# A minibinder against 2,3,4,5-tetrahydropyridine-2,6-dicarboxylate N-acetyltransferase

The binder covers a surface of short strands and loops on 2,3,4,5-tetrahydropyridine-2,6-dicarboxylate N-acetyltransferase, where aromatic rings and methionines lie among serines, threonines and histidines. It is 70 residues long and meets this surface with helix 2, helix 3 and the loop between them.

Target sequence: MAQERFSNWQPPVFDERGMTKWMWMCQHRQNLKLGPLCDIGAFTYINAKEGVEIGERAQIGSHCSIYSVSTIDEKKGRVVIGKNARVGSHSVIMPGVSIGENAVVGAMSFVNADIPAGSVAVGCPARVIKKN

Starting binder sequence: GESRVEQVEKLLEKMRREAKEAAEKGSPNAYLAFQLVASYKKRLAMYKKVGADPDDLYNVLKAMYDYLMN

This is the structural model for those sequences.
């Protein structure tokens, strides 16, 4: 991921437990769609049981959790993180959330609602503080 | 009785101490596990604030912790 950002980007390789060499993890990885040149930080967890799509050049910080399902049975749904979107470290993305193209989610954010393209959202729960 | 958040807090503290002790004994990746647990203790405060299920957090942490410690 990070070491190959400015050269020939390749899809990640997962070990038997769903971990990459960059120390981020994905469960149900057959349902993960990654665009080229996306960058995912260490110790980020992705549960793709209901689908997760991360767009071209999206940047996901370290220690994020991206859930397409929650242990609370009433929450599940595909997560979409748009092209060039940036998600700050230590953020949580809940099931069914769409983060639009070029959107920015600040560090330490809890995202339980869609974030419009080009907007900036922060906080717990995350709220949009700047729109395009 | 003790809330589930309080139970998870105790589980995380136990994990943190186990990882710290292992790191002091030179176990590989133990200091990374220690820092990971410390990070997740901060995240638990987020879950508490929004009423999210602390078991979602614990299950993720457990999976990564076990990867690092084994």
């Amino acid at each position: 991921m990070a070491q190959e950002r400015f050269s020939n980007w390749q899809p990640p390789v997962f070990d038997e437990r769903g971990m990459t060499k960059w120390m981020w993890m994905c469960q149900h990885r057959q349902n993960l769609k990654l665009g080229p040149l996306c960058d995912i930080g260490a110790f980020t967890y992705i549960n793709a049981k209901e689908g997760v799509e991360i767009g071209e050049r999206a940047q996901i910080g370290s220690h994020c959790s991206i859930y397409s399902v929650s242990t609370i049975d009433e929450k599940k749904g595909r997560v979409v993180i748009g092209k060039n979107a940036r998600v700050g470290s230590h953020s949580v993305i809940m099931p069914g959330v769409s983060i639009g193209e070029n959107a920015v989610v600040g560090a330490m954010s809890f995202v339980n609602a869609d974030i419009p393209a080009g907007s900036v959202a922060v906080g717990c729960p995350a709220r949009v503080i700047k729109k395009n | 009785g003790e809330s589930r958040v309080e139970q998870v807090e105790k589980l995380l503290e136990k994990m943190r101490r186990e990882a710290k002790e292992a790191a002091e004994k030179g176990s590989p990746n133990a200091y990374l596990a220690f820092q990971l647990v410390a990070s997740y203790k901060k995240r638990l405060a987020m879950y508490k604030k929004v009423g999210a299920d602390p078991d979602d957090l614990y299950n993720v942490l457990k999976a990564m912790y076990d990867y690092l410690m084994n």

Every structure and outcome here is a computed prediction about the interface, and none has been checked by experiment. A script chooses the substitutions. Each candidate is built on and compared with the working design, the best so far, which begins as the starting binder.

## The connecting loop and the helices beside it

Candidate 1 makes A52P in the binder's loop, where alanine rests against target F110. The substitution is predicted to impair binding severely. The model cannot place the binder reliably, perhaps because proline restricts the backbone or crowds the turn.

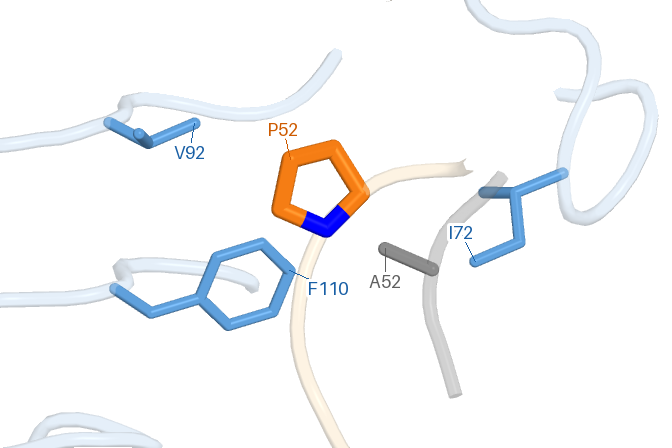
A52P beside target I72, V92 and F110, with the old side chain gray, the new one orange and target residues blue. The close-ups each come from a single predicted structure, whose polar contacts are dashed; some don't hold up in repeat predictions, and the text doesn't count them.

Candidate 2 combines R43Y and Y67L. On helix 2, R43 hydrogen-bonds to target S65 and the H63 backbone; on helix 3, binder Y67 hydrogen-bonds to target D15 and lies against R17, M19 and M23. By the model, this candidate is far less likely to bind. No dependable arrangement emerges, and this result alone cannot separate the two substitutions.

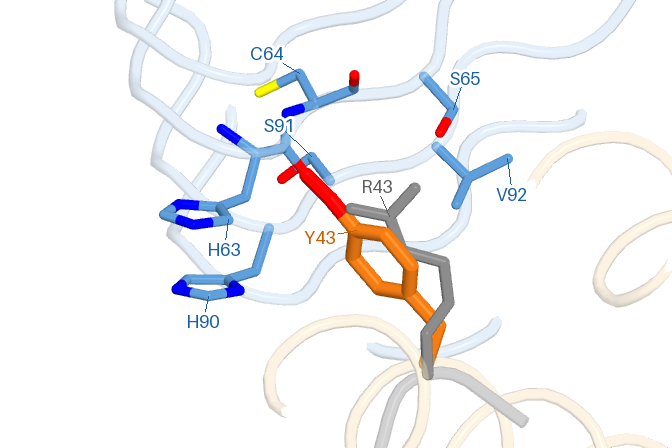
R43Y near target H63, S65 and H90.

Candidate 3 carries K49Q on helix 2, where lysine touches target C124 and hydrogen-bonds to its backbone. The change is predicted to be harmful. Glutamine keeps both interactions, so the contacts do not explain the loss.

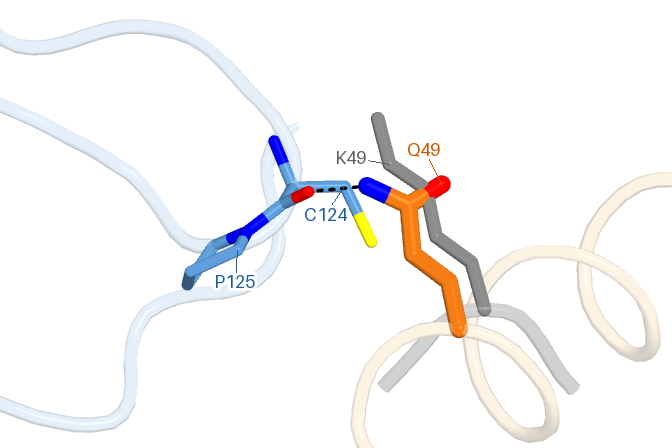
K49Q beside target C124 and P125.

Candidate 4 pairs K49Q, beside target C124, with Y47V, replacing a helix 2 tyrosine that hydrogen-bonds to target Y67 and contacts V92. Together they are predicted to destabilize the complex greatly, and the binder's position becomes uncertain. The drop exceeds that of K49Q alone, suggesting that the reach and hydroxyl of binder Y47 matter.

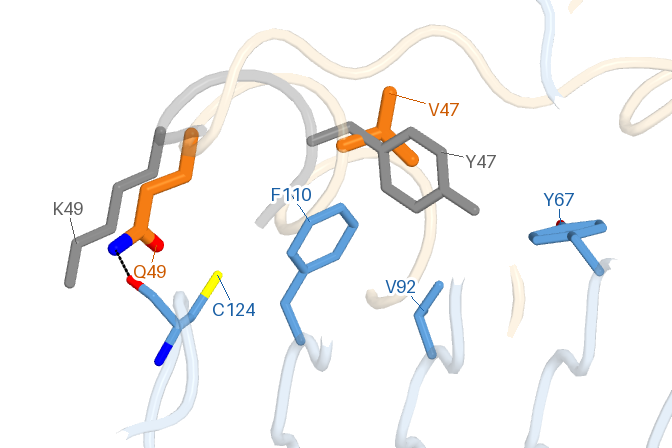
K49Q and Y47V with target Y67, V92, F110 and C124.

Candidate 5 introduces L32K on helix 2 and L57G on helix 3. L32 leans on target F43, while L57 only grazes target Y67. The pair is predicted to impair binding. K32 and G57 keep those contacts, and binder K42 and M46 gain target M108 and V92, respectively, but binder Y47 leaves V92 and A52 leaves target F110. Glycine may loosen helix 3 and shift the fit, though its effect is not isolated.

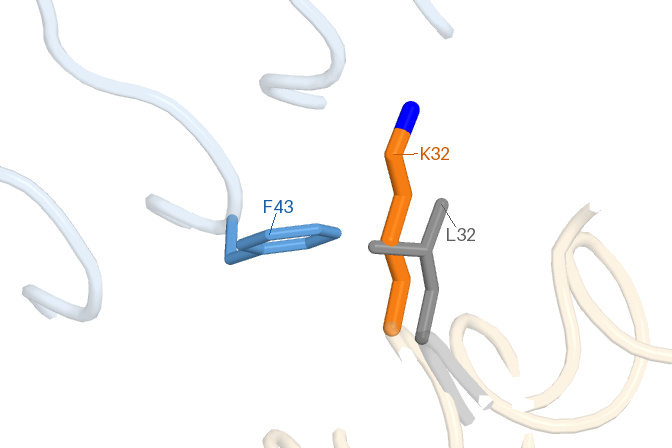
L32K beside target F43.

Candidate 6 returns to the loop alanine against target F110, with A52V. The model makes this binder much less likely to bind and finds no trustworthy placement for it. With proline and valine both disfavored, the turn probably has room for only a small residue.

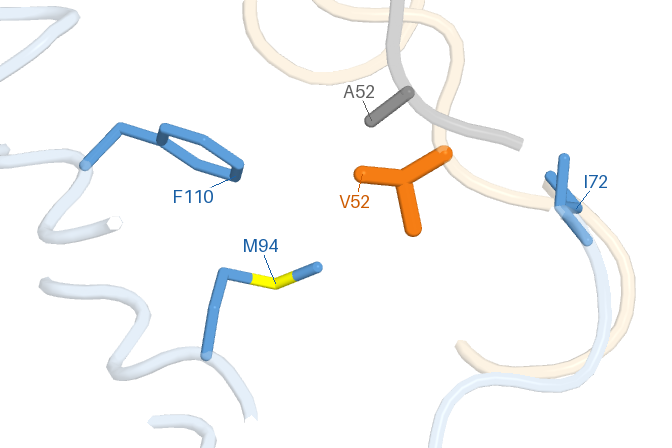
A52V near target I72, M94 and F110.

## Helix contacts around target M25 and F43

In candidate 7, A63E replaces a helix 3 alanine that just brushes target M25. It is predicted to destabilize the complex. The bound geometry is unresolved, but a charged carboxylate may be poorly suited to the nonpolar methionine.

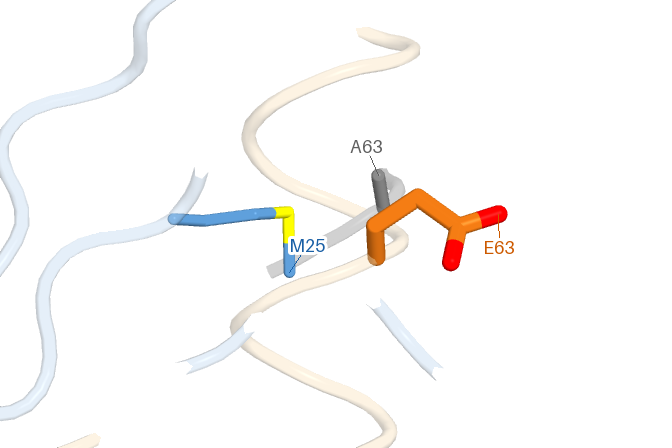
A63E beside target M25.

Candidate 8 makes L36V and Y67K. L36 on helix 2 contacts target F43, and binder Y67 sits among target D15, R17, M19 and M23. The combination is predicted to be very harmful, with no reliable complex to inspect. Valine shortens one nonpolar side chain and lysine removes an aromatic ring; either could be responsible.

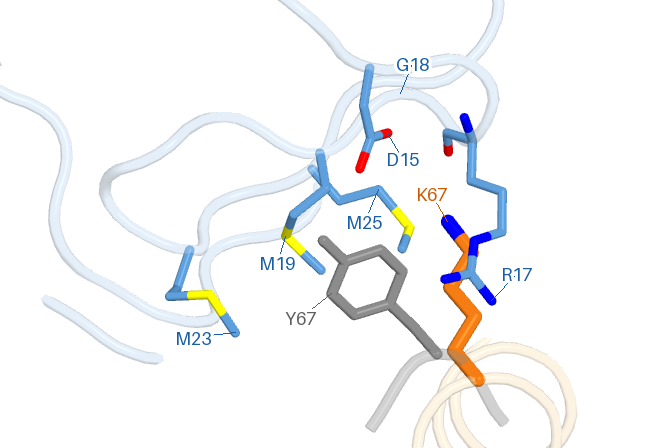
Y67K, laid onto the earlier design's pose, with target D15, R17, M19 and M23.

Candidate 9 tries L57V and A63S, at positions in marginal contact with target Y67 and M25, respectively. By the model, it is less likely to bind. V57 has no lasting target contact, and S63 only skims target M25 and Q27. Both new residues favor helices less than those they replace, which may weaken helix 3. The starting binder remains the working design.

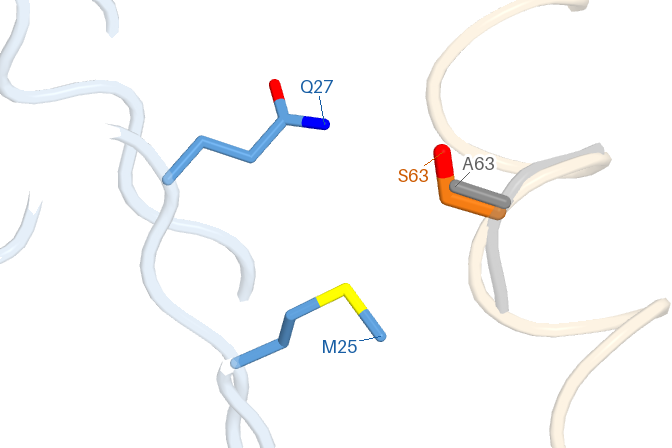
A63S near target M25 and Q27.

## The central strands and their edges

Candidate 10 makes R43Y alone, replacing the arginine that hydrogen-bonds to target S65 and the H63 backbone. It is predicted to improve binding greatly and becomes the working design. Y43 lies against target H90 and hydrogen-bonds to it. Binder K42 gains target M108, D53 bonds to the target I72 backbone and D55 meets target T71, while binder L68 leaves target F43. A rigid ring with a polar tip probably suits the histidine better than flexible arginine does. The result also points to Y67L as the liability in candidate 2.

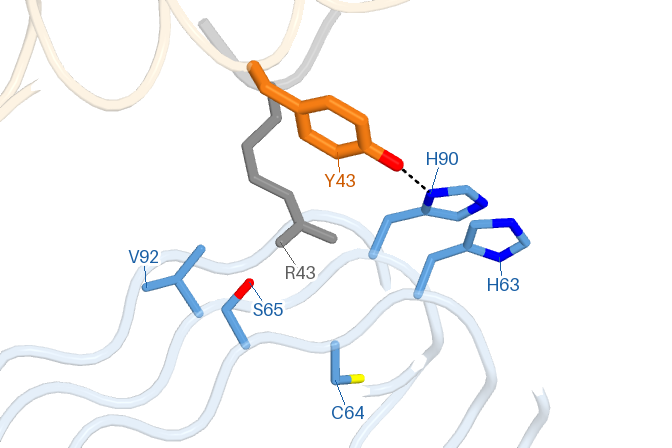
R43Y with target H63, S65, H90 and V92.

Candidate 11 adds L32I and V60S. L32 now has no persistent target contact, while V60 on helix 3 rests on target Y45 and Y67. The pair is predicted to be harmful. I32 reaches target F43, S60 keeps both tyrosines and hydrogen-bonds to target Y67, and binder M64 trades target Y45 for M19. These contacts offer no clear explanation, and an added hydrogen bond evidently does not ensure a better prediction.

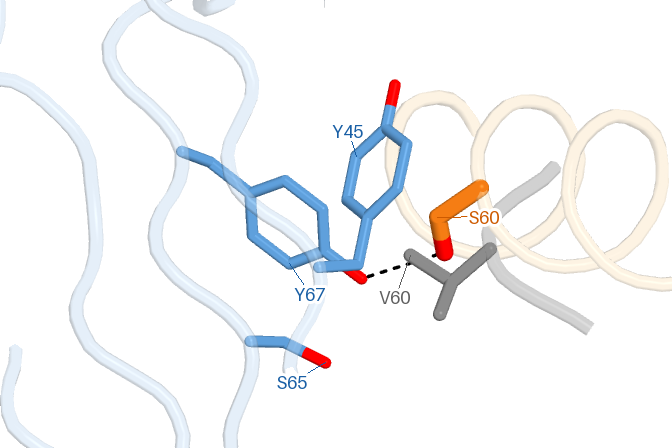
V60S beside target Y45, S65 and Y67.

Candidate 12 makes M64H, where the helix 3 methionine nestles among target M25, F43 and Y45. This is predicted to destabilize the complex strongly, and the model settles on no bound position. A rigid, polar imidazole probably fits this nonpolar patch less well than a flexible methionine.

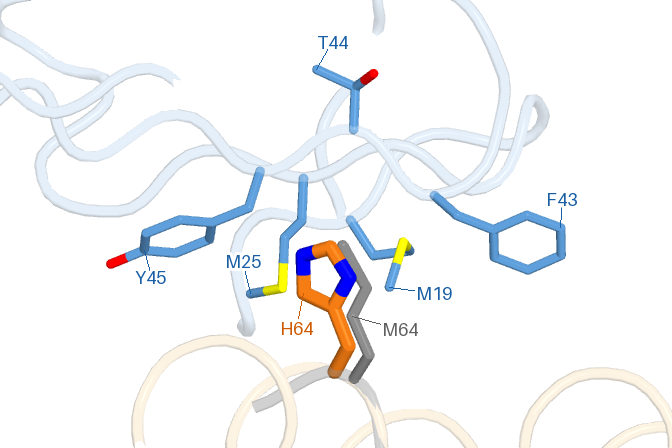
M64H among target M25, F43 and Y45.

Candidate 13 combines D55L and L57Q on helix 3. D55 contacts target T71 and I72, and L57 lightly touches target Y67. Binding is predicted to be severely impaired. L55 retains only I72, while Q57 hydrogen-bonds to target S65 and Y67. Binder K42 gains target H90 and Y43 gains target H63, but Y43 loses its bond to H90. Binder Y47 loses both its bond to target Y67 and its contact with V92. The glutamine may compete with the binder's tyrosines, although D55L could contribute too.

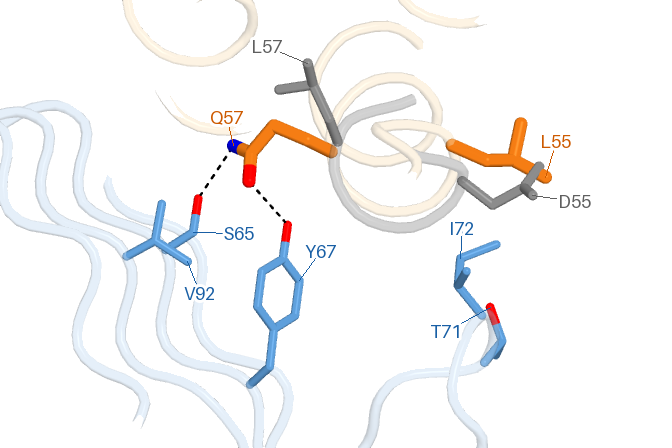
D55L and L57Q with target S65, Y67, T71 and I72.

Candidate 14 carries M46R and A63Y. M46 on helix 2 lies against target M108, F110 and C124, while A63 sits at the fringe of target M25, Q27 and Y45. The model rates this candidate far less likely to bind and yields no credible placement. Charge in a nonpolar patch and crowding by a large ring are both plausible causes.

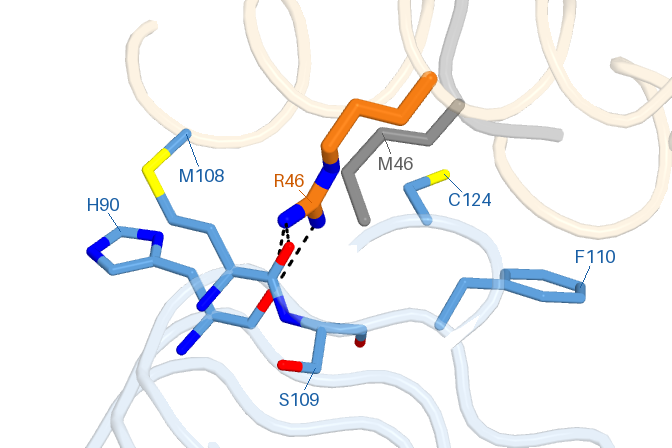
M46R near target M108, F110 and C124.

Candidate 15 makes V60I and M64L. V60 contacts target Y45 and Y67, and M64 contacts target M25, F43 and Y45. The substitutions are predicted to be highly harmful, leaving the interface undefined. Both preserve nonpolar character, so shape is the likelier problem: extra bulk at binder position 60, branching at 64, or both.

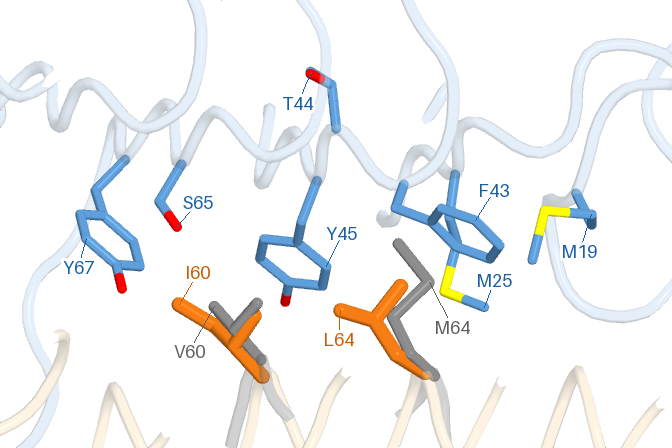
M64L and V60I, laid onto the earlier design's pose, with target M25, F43, Y45 and Y67.

## The loop and the start of helix 3

Candidate 16 applies A52P to the design carrying Y43, whose loop alanine still touches target F110. Proline is again predicted to destabilize the complex greatly. No reliable placement results, suggesting that the constraint on the turn persists with either residue at binder position 43.

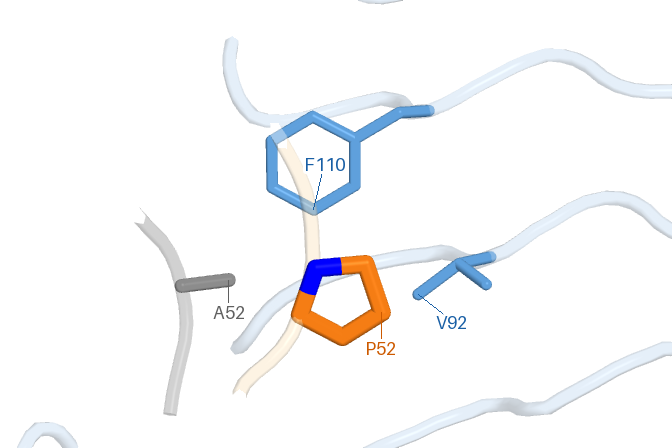
A52P beside target V92 and F110.

Candidate 17 combines D56L and V60S. D56 contacts target Y67 and S70 and hydrogen-bonds to S70 and T71, including the T71 backbone; its own backbone bonds to target Y67. V60 rests on target Y45 and Y67. The pair is predicted to be helpful, and both substitutions enter the working design.

L56 gives up the bonds to target S70 and T71, keeps the other contacts and reaches target M94. S60 adds a hydrogen bond to target Y67. Binder D53 now bonds to target T71 as D55 leaves it, and binder A63 meets target Y45 as M64 trades it for M19. Since V60S also appears in the disfavored candidate 11, leucine's nonpolar contact is a plausible source of the gain, but neither substitution is tested alone.

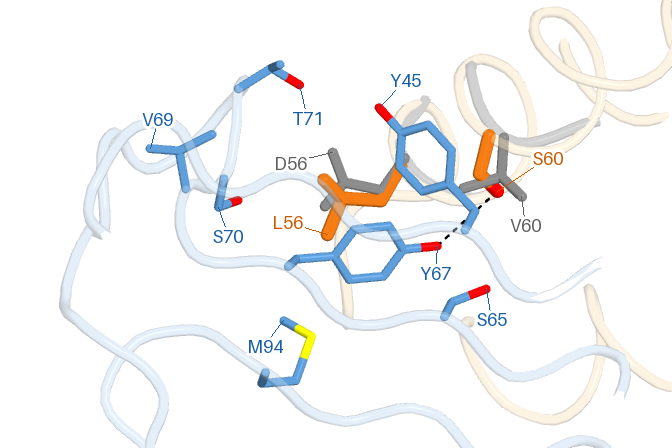
D56L and V60S with target Y45, Y67, S70, T71 and M94.

Candidate 18 makes L56F and S60A. L56 lies against target Y67, S70 and M94, while S60 touches target Y45 and Y67 and hydrogen-bonds to the latter. Together the changes are predicted to stabilize the complex, and both are carried forward.

F56 keeps leucine's contacts and backbone bond and extends to target P95, while A60 touches only target Y45. Binder D55 gains target I72, N59 replaces D53 in bonding to target T71, M64 returns from target M19 to Y45, and M46 loses target F110. The ring may fill the nonpolar site more fully while alanine leaves room and supports the helix, though their shares cannot be separated.

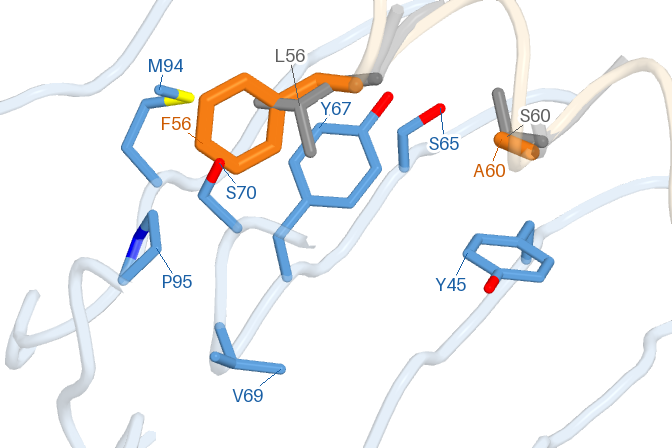
L56F and S60A with target Y45, Y67, M94 and P95.

## The whole interface

Candidate 18 is the best design overall and, by the model, is far more likely to bind than the starting binder. Its net substitutions are R43Y, D56F and V60A, and its interface is predicted with confidence.

Final binder sequence: GESRVEQVEKLLEKMRREAKEAAEKGSPNAYLAFQLVASYKKYLAMYKKVGADPDFLYNALKAMYDYLMN

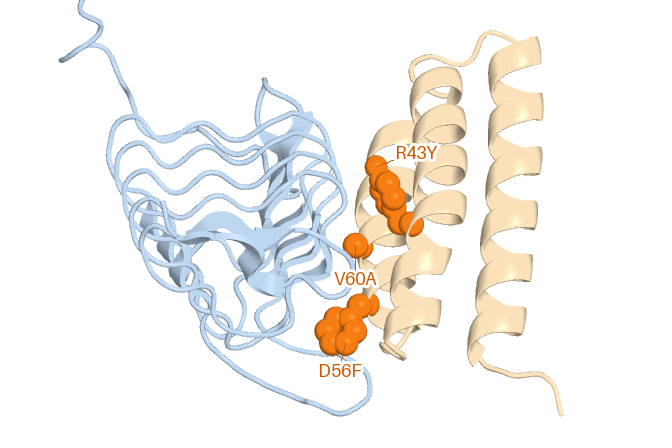
The final complex, with the target pale blue, the binder pale orange and side chains that differ from the start as orange spheres.

On helix 2, the predictions favor tyrosines that combine packing with a hydrogen bond: Y43 against target H90, and Y47 against target Y67, V92 and F110. Nonpolar binder M46 and V50 cover the patch formed by target M108, F110, C124 and P125, with lysine preferred to glutamine at binder position 49. In the loop, small A52 suits target F110.

On helix 3, they favor a large nonpolar residue at position 56, reaching target M94 and P95, paired with alanine at 60. They also favor keeping small A63, flexible M64 against target M25, F43 and Y45, and binder Y67 beside target D15.

The predictions argue against proline or valine at binder position 52, glutamate at 63, histidine at 64, and removing the ring at 47 or 67. More tentatively, since the evidence comes from paired substitutions, they discourage charge at 46 and replacing L57, even though that leucine hardly meets the target.